Interviewer: The target is a transcriptional activator from Actinophytocola oryzae, possibly just one domain: MARGPAQALSLVDALAMDKRLTGHHRLHAVRAHLLEMSGDTEGALAEYRLAAGLTRSLPEQRYLHTRAAALATRTRHPSWPARPGQPG

The starting minibinder is: SEEEEEEEEILREIRILMRRLRRIARYHPPYGPIVRSLYSLISGGSPSIYEPLLGLIEIIIEVYGEDVEEEEEEEQ

A model of the two together, with the target as the first chain:
């Protein structure tokens, strides 16, 4: 089993138990990123939306909502026409 | 390679910040296991998780860094 994202998510969960950190929007944003890396698209979407609701920074809200919208589109539609392999 | 250089820069920053995190863990013992897990992920994990890990470290330091202020000599 790959260890990186799952072990990192356990760290996020442990940090979220600390009241000085719980509710910090960046913690939810990091969790969303890790869930997305793990393929848990629904979890990532929920966490991006949570992070957007917790920050008062409009640029951050826009970024997080954009990430959530992109992810939701990917899960609702079949595959988009893929751009022909452009990794590099 | 530019990718390898970016990964090394992030890792270098992580290593610098981990020293502060170890001090935080000395004053907040429940963070001891967290620091150990971070080292494990840094050593054995894929570089793709370095950026999220740096973010976690920064959050902890943002919240606890002033509590453990660097007692660098205010009075030398």
């Amino acid at each position: 089993m790959a260890r990186g994202p799952a072990q990192a998510l356990s760290l996020v969960d442990a940090l979220a138990m600390d009241k000085r950190l719980t509710g910090h929007h960046r913690l939810h944003a990091v969790r969303a990123h890790l869930l997305e890396m793990s393929g848990d698209t629904e979890g990532a979407l929920a966490e991006y939306r949570l992070a957007a609701g917790l920050t008062r920074s409009l640029p951050e809200q826009r970024y997080l909502h954009t990430r959530a919208a992109a992810l939701a589109t990917r899960t609702r539609h079949p595959s988009w026409p893929a751009r022909p392999g452009q990794p590099g | 390679s530019e990718e390898e250089e970016e990964e090394e820069e992030i890792l270098r920053e992580i290593r610098i910040l981990m020293r502060r995190l170890r001090r935080i863990a000395r004053y907040h013992p429940p963070y001891g296991p967290i620091v150990r897990s971070l080292y494990s992920l840094i050593s054995g994990g894929s570089p793709s998780i370095y950026e999220p890990l740096l973010g976690l470290i920064e959050i902890i330091i943002e919240v606890y860094g002033e509590d453990v202020e660097e007692e660098e000599e205010e009075e030398q």

Designer: All structures and changes in binding here are computed, with no measurement to confirm them.

Interviewer: What happens with L41Y, P52W and E62S?

Designer: Binder Leu41 rests on the target's Gly4, Gln7 and Ala8, Pro52 on its His33 and Leu34, and Glu62 grazes its His24 and Arg26. Predicted affinity is much lower, so the parent stays. Both new rings reach target Ala8, but binder Ile49 loses target Gly4 and Pro5, perhaps crowded out.

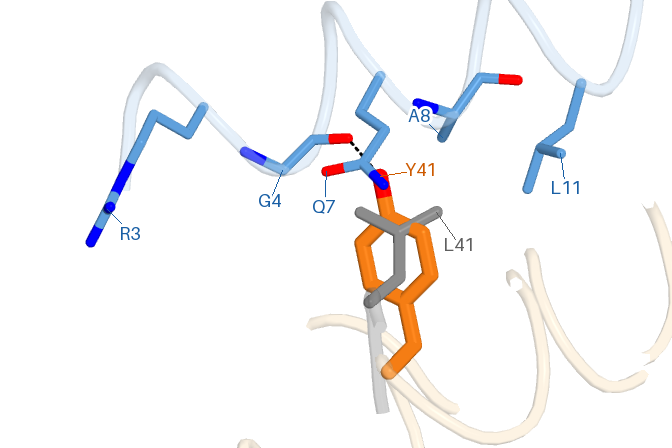
L41Y near target Gln7, Ala8 and Leu11, with the old side chain gray, the new one orange and target residues blue. Here and below, any dashes link polar atoms that lie close in one sampled model; only those that persist from model to model count as bonds in the text.

Interviewer: And Y31F, I34T and L38I?

Designer: Binder Tyr31 hydrogen-bonds to target Asp18. It and Ile34 touch target Leu15, while Ile34 and Leu38 cover target Leu11. The predicted effect is positive, making this the parent. Phe31 gives up the hydrogen bond but, like binder Tyr64, gains target Leu21. Thr34 and Ile38 keep target Leu11. Better packing among these leucines may explain the gain.

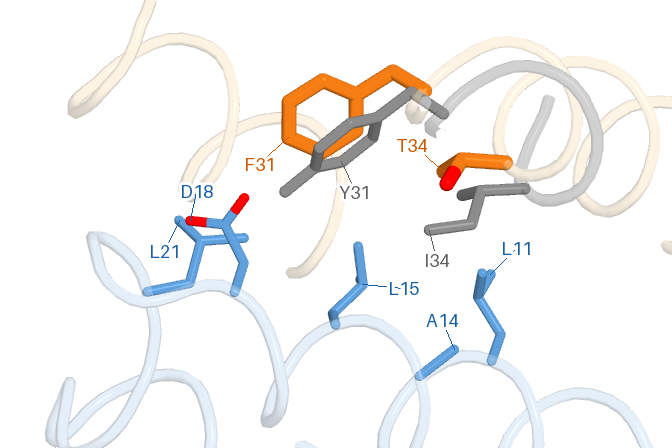
Y31F and I34T beside target Leu11, Leu15, Asp18 and Leu21.

Interviewer: How about P52I, E62D and Y64Q?

Designer: In this parent, Glu62 forms a salt bridge with target Arg26, while Tyr64 hydrogen-bonds to target Asp18 and lies against Arg20 and Leu21 there. Pro52 still meets target His33 and Leu34. The set is computed to be strongly unfavorable. Ile52 keeps those neighbors, but Asp62 trades its bridge for a hydrogen bond to target His24, and Gln64 hardly reaches the target. Losing the ring plausibly hurts.

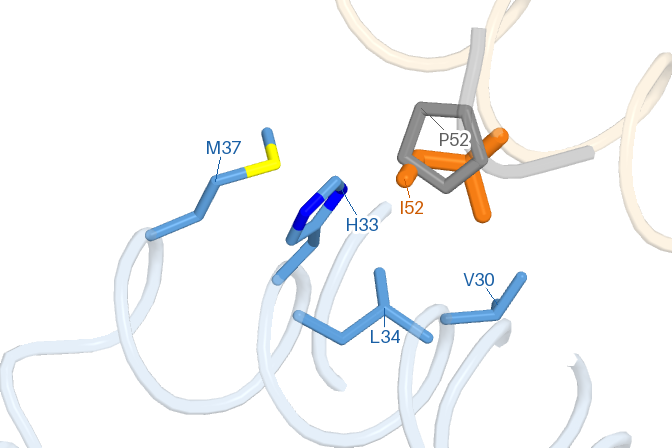
P52I facing target Val30, His33, Leu34 and Met37.

Interviewer: What about L41I, S46R, I60V and Y64S?

Designer: Besides Tyr64, these replace binder Leu41 on target Gln7 and Ala8, Ile60 on target Leu15, and Ser46, a loop residue without stable contact. Predicted affinity falls sharply. No reliable binding arrangement emerges, so the cause is unclear.

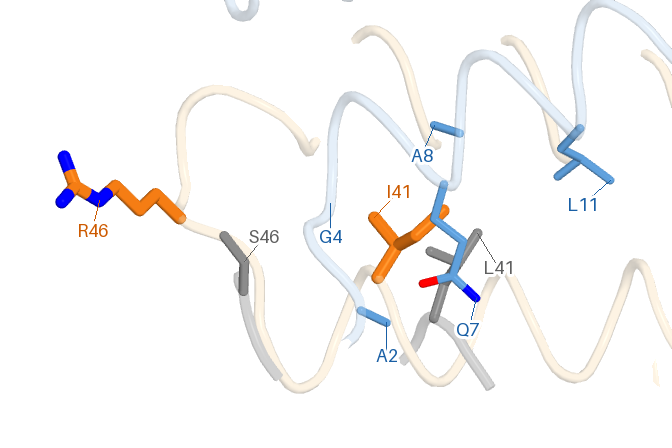
L41I and S46R near target Gly4, Gln7, Ala8 and Leu11.

Interviewer: Suppose we take F31G, I49Q and G55I.

Designer: Binder Phe31 covers target Leu15 and Leu21, Ile49 covers its Gly4 and Pro5, and Gly55 skims its Arg26 and Val30. The predicted effect is strongly negative. Gly31 holds nothing, Gln49 touches target Gly4 and Met37, and Ile55 takes target Val30 as binder Leu56 loses it. Stripping hydrophobic cover probably contributes.

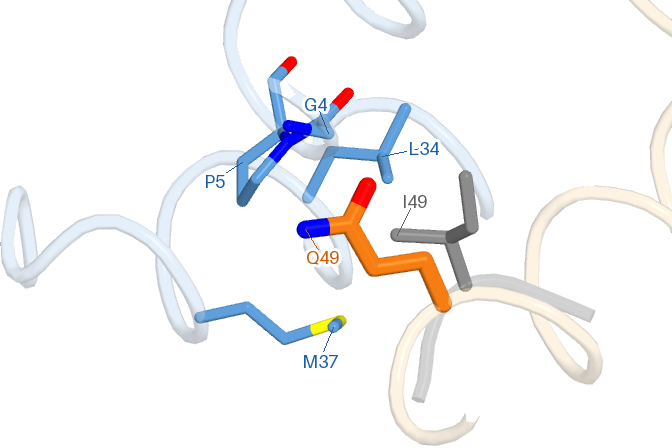
I49Q near target Gly4, Pro5 and Met37.

Interviewer: How do I38V, S46F, E58W and V63L fare?

Designer: Binder Ile38 touches target Leu11, Ser46 is free, and Glu58 pairs with target Arg26. Val63 sits against target Arg20 and Leu21, with a backbone hydrogen bond to that arginine. Predicted affinity is about unchanged, and the parent stays. Trp58 loses the salt bridge and Val38 recedes, but Phe46 finds target Arg3 and Gly4, and Leu63 adds target His24. These may cancel.

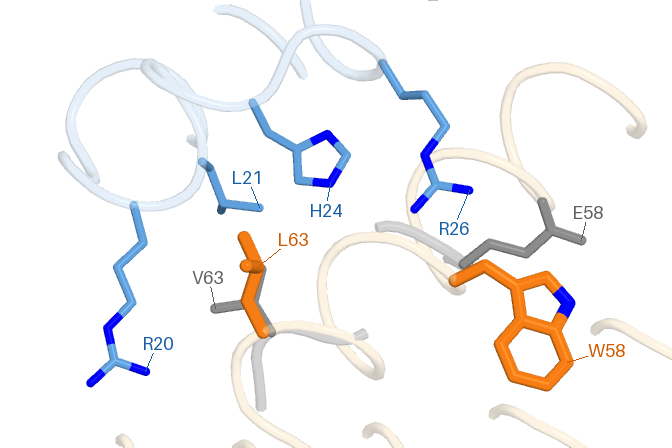
V63L and E58W around target Arg20, Leu21, His24 and Arg26.

Interviewer: And F31Y, I59E and Y64K?

Designer: Binder Phe31 and Tyr64 share target Leu21, while Ile59 nestles against target His24, Arg26 and Leu27. This is computed to be very unfavorable, with no dependable pose. Putting charges where nonpolar surfaces met could be responsible.

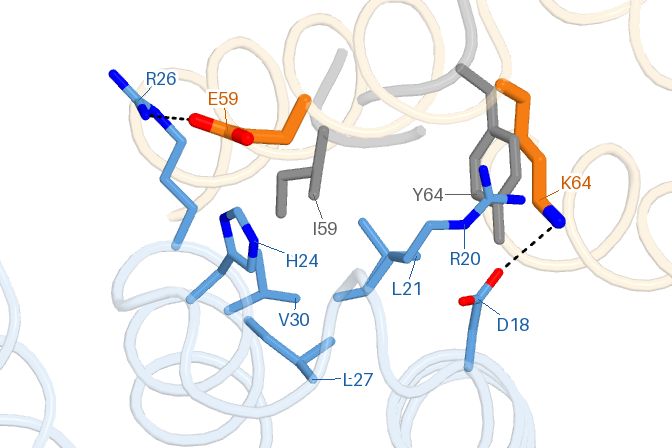
I59E and Y64K near target Asp18, Arg20, His24, Arg26 and Leu27.

Interviewer: What if F31Y comes with S37K, S48T and E58K?

Designer: Binder Ser37 and Ser48 only brush target Leu11 and Met37, respectively. Phe31 has its target leucines and Glu58 its salt bridge. Predicted affinity is lower. Lys37 hydrogen-bonds to target Ser10 and Tyr31 regains target Asp18, but both binder tyrosines, Tyr31 and Tyr64, lose target Leu21. Lys58 makes no lasting contact, possibly repelled by target Arg26.

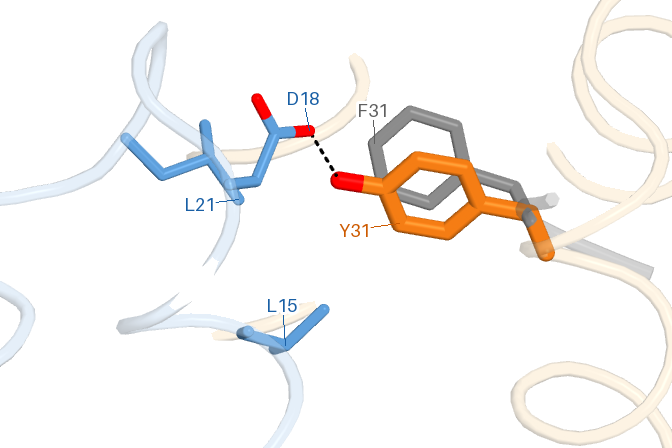
F31Y beside target Leu15, Asp18 and Leu21.

Interviewer: Where do P52Q, I59A and Y64E lead?

Designer: They replace the binder's contacts with target His33 and Leu34, with the His24 to Leu27 stretch, and with the Asp18 loop. The predicted effect is heavily negative, and no pose is trustworthy. Alanine offers less packing, and Glu64 might repel target Asp18.

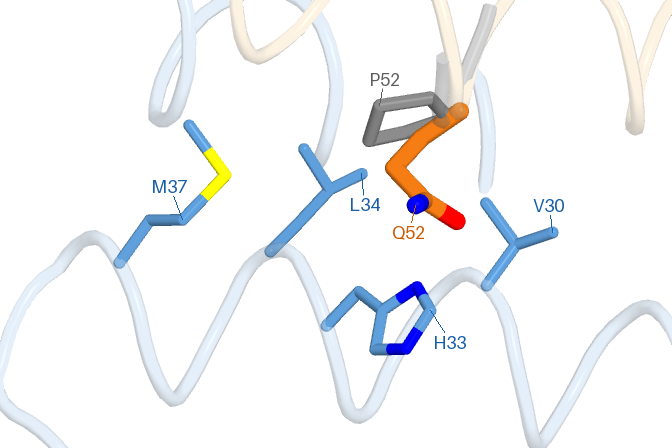
P52Q, overlaid on the parent's pose, near target His33 and Leu34.

Interviewer: What of I38M, E58A and Y64W?

Designer: Binder Ile38, Glu58 and Tyr64 engage target Leu11, Arg26 and the Asp18 loop, respectively. The combination is computed to be unfavorable. Met38 keeps its contact, but Ala58 cannot form a salt bridge. Trp64 still packs, without the hydrogen bond, and binder Val63 loses its backbone bond too. Aromatic bulk alone may not be enough.

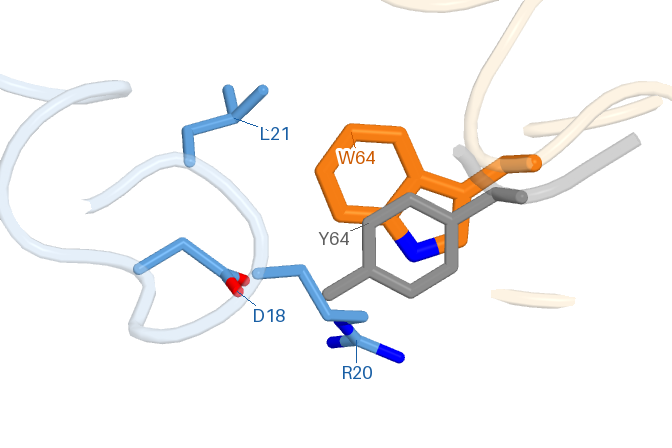
Y64W against target Asp18, Arg20 and Leu21.

Interviewer: How about P52L, G55A and E73A?

Designer: Binder Pro52 meets target His33 and Leu34, Gly55 is just within reach of its Arg26 and Val30, and Glu73 has no regular partner. Predicted affinity is higher, and all three mutations carry forward. Leu52 adds target Val30, while the alanines add no contacts. Replacing proline and glycine may also steady the binder's third helix.

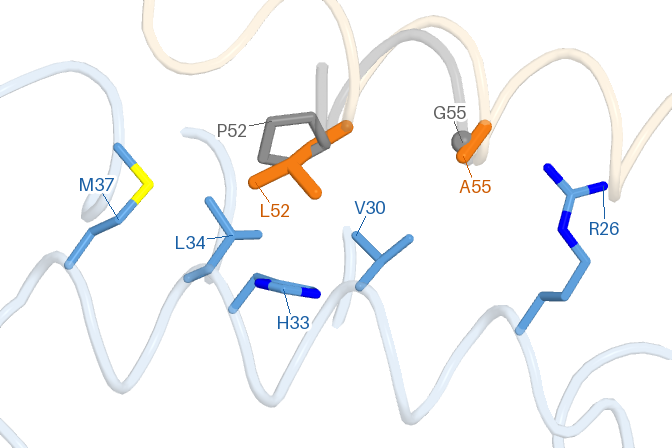
P52L and G55A opposite target Arg26, Val30, His33 and Leu34.

Interviewer: And L41F, I49W, Y64V and D67A?

Designer: Binder Leu41 and Ile49 flank target Gly4, Tyr64 holds the target's Asp18 loop, and Asp67 pairs with its Arg20. Predicted affinity is far lower, leaving no credible pose. Crowding at one end and lost polar bonds at the other are both possible causes.

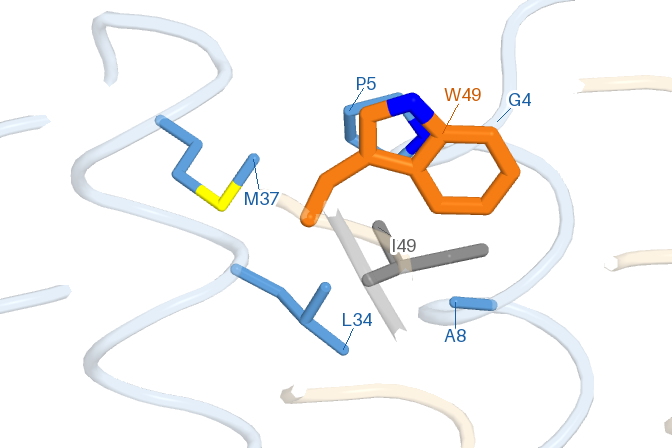
I49W near target Gly4, Pro5, Ala8 and Met37.

Interviewer: What do S37R, L41M, S46D and L52H do?

Designer: Binder Ser37 touches target Leu11, Leu41 its Gly4, Gln7 and Ala8, and Leu52 its Val30, His33 and Leu34. Ser46 is unengaged. The set is computed to be favorable and becomes the parent. Arg37 hydrogen-bonds to target Ser10, and Asp46 to the backbone of target Gly4, where a negative charge should suit the start of a helix. Met41 reaches target Leu11, and His52 trades target His33 for Met37. The added polar bonds may help, though no mutation is isolated.

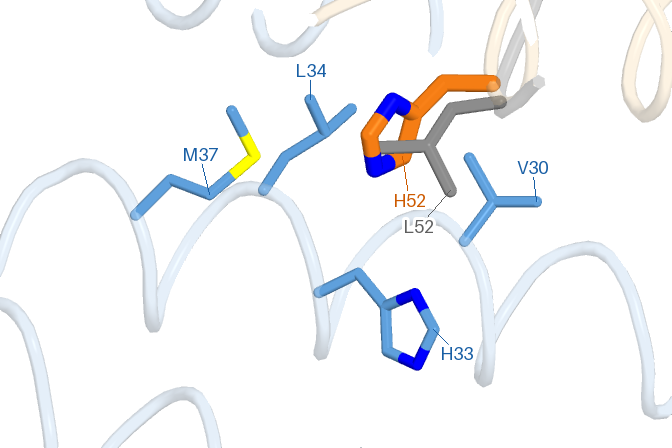
L52H among target Val30, His33, Leu34 and Met37.

Interviewer: What about S43A, S48R and V63T?

Designer: Binder Ser43 has no stable contact, Ser48 grazes target Pro5 and Met37, and Val63 holds target Arg20 and Leu21. The predicted effect is neutral, so the parent stands. Thr63 preserves valine's contacts. Arg48 packs more closely and binder Glu62 pairs with target Arg26, but Asp46 loses its hydrogen bond, perhaps offsetting them.

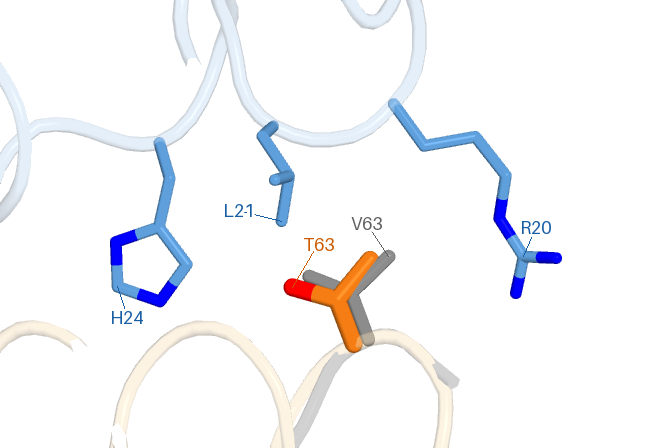
V63T beside target Arg20, Leu21 and His24.

Interviewer: And S43A and V63T with Y27F and D67E?

Designer: Binder Tyr27, like Ser43, lies off the interface, while Val63 and Asp67 both engage target Arg20. Predicted affinity stays about level. Thr63 and Glu67 retain those interactions, as their similar shape or charge would suggest. Binder His52 gains a hydrogen bond to target His33 without evident benefit.

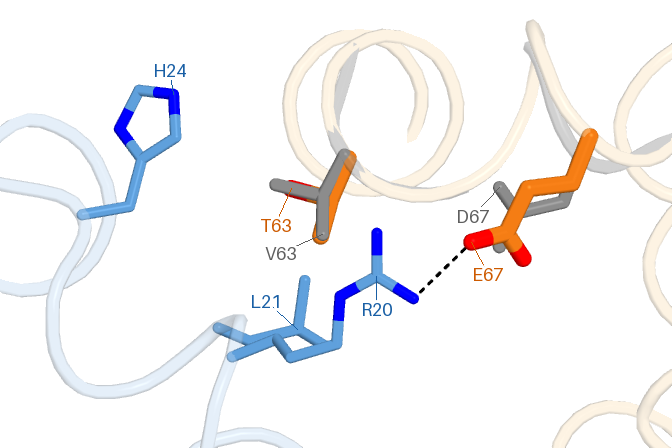
V63T and D67E near target Arg20, Leu21 and His24.

Interviewer: How do G44A, P47T and S48R compare?

Designer: Binder Gly44 and Pro47 have no steady partners, and Ser48 skims target Pro5 and Met37. The computed effect is negligible. Arg48 leans on target Pro5, and binder Ile60 loses target Leu21. The mutated positions seem peripheral.

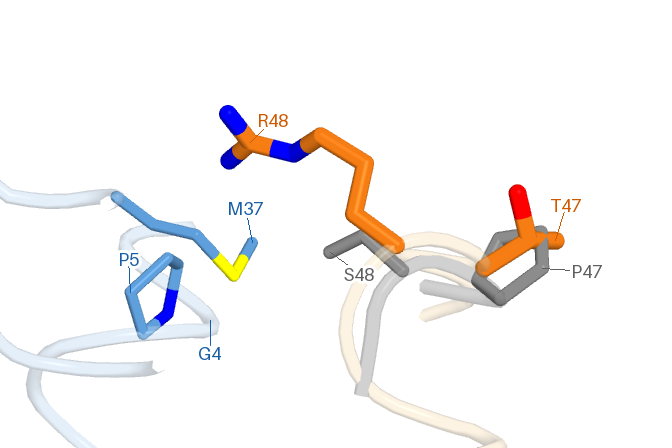
S48R and P47T near target Gly4, Pro5 and Met37.

Interviewer: Which candidate is best overall?

Designer: The one carrying Y31F, I34T, S37R, L38I, L41M, S46D, P52H, G55A and E73A. Its interface is confidently modelled, and its predicted affinity is far higher than the start's: SEEEEEEEEILREIRILMRRLRRIARYHPPFGPTVRRIYSMISGGDPSIYEHLLALIEIIIEVYGEDVEEEEAEEQ

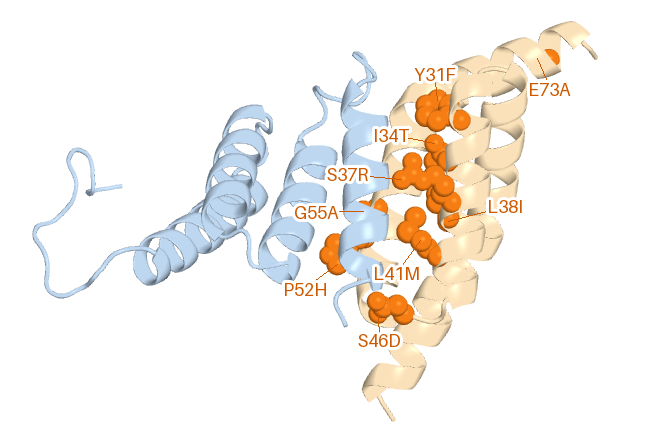
The final complex, with the target pale blue, the binder pale orange and side chains that differ from the start as orange spheres.

Interviewer: What does this target want from a binder?

Designer: The predictions favor hydrophobic cover over the target's Leu11, Leu15, Leu21, Leu27 and Val30, supplied by binder Phe31, Ile38, Met41, Leu56, Ile59 and Ile60. Binder Ile49 covers target Gly4 and Pro5, and position 52 accepts leucine or histidine against target Leu34.

Around that core, they favor hydrogen bonds from binder Arg37 to target Ser10 and Asp46 to target Gly4, plus acidic residues at 58 and 67 facing target Arg26 and Arg20. Binder position 63 tolerates valine, threonine or leucine.

Keep binder Tyr64, which both packs and hydrogen-bonds to target Asp18, since every candidate replacing it has lower predicted affinity. Avoid large rings at binder 41 and 49, glycine at 31, and a small or charged residue at 59. Because mutations always come in groups, these preferences remain inferences.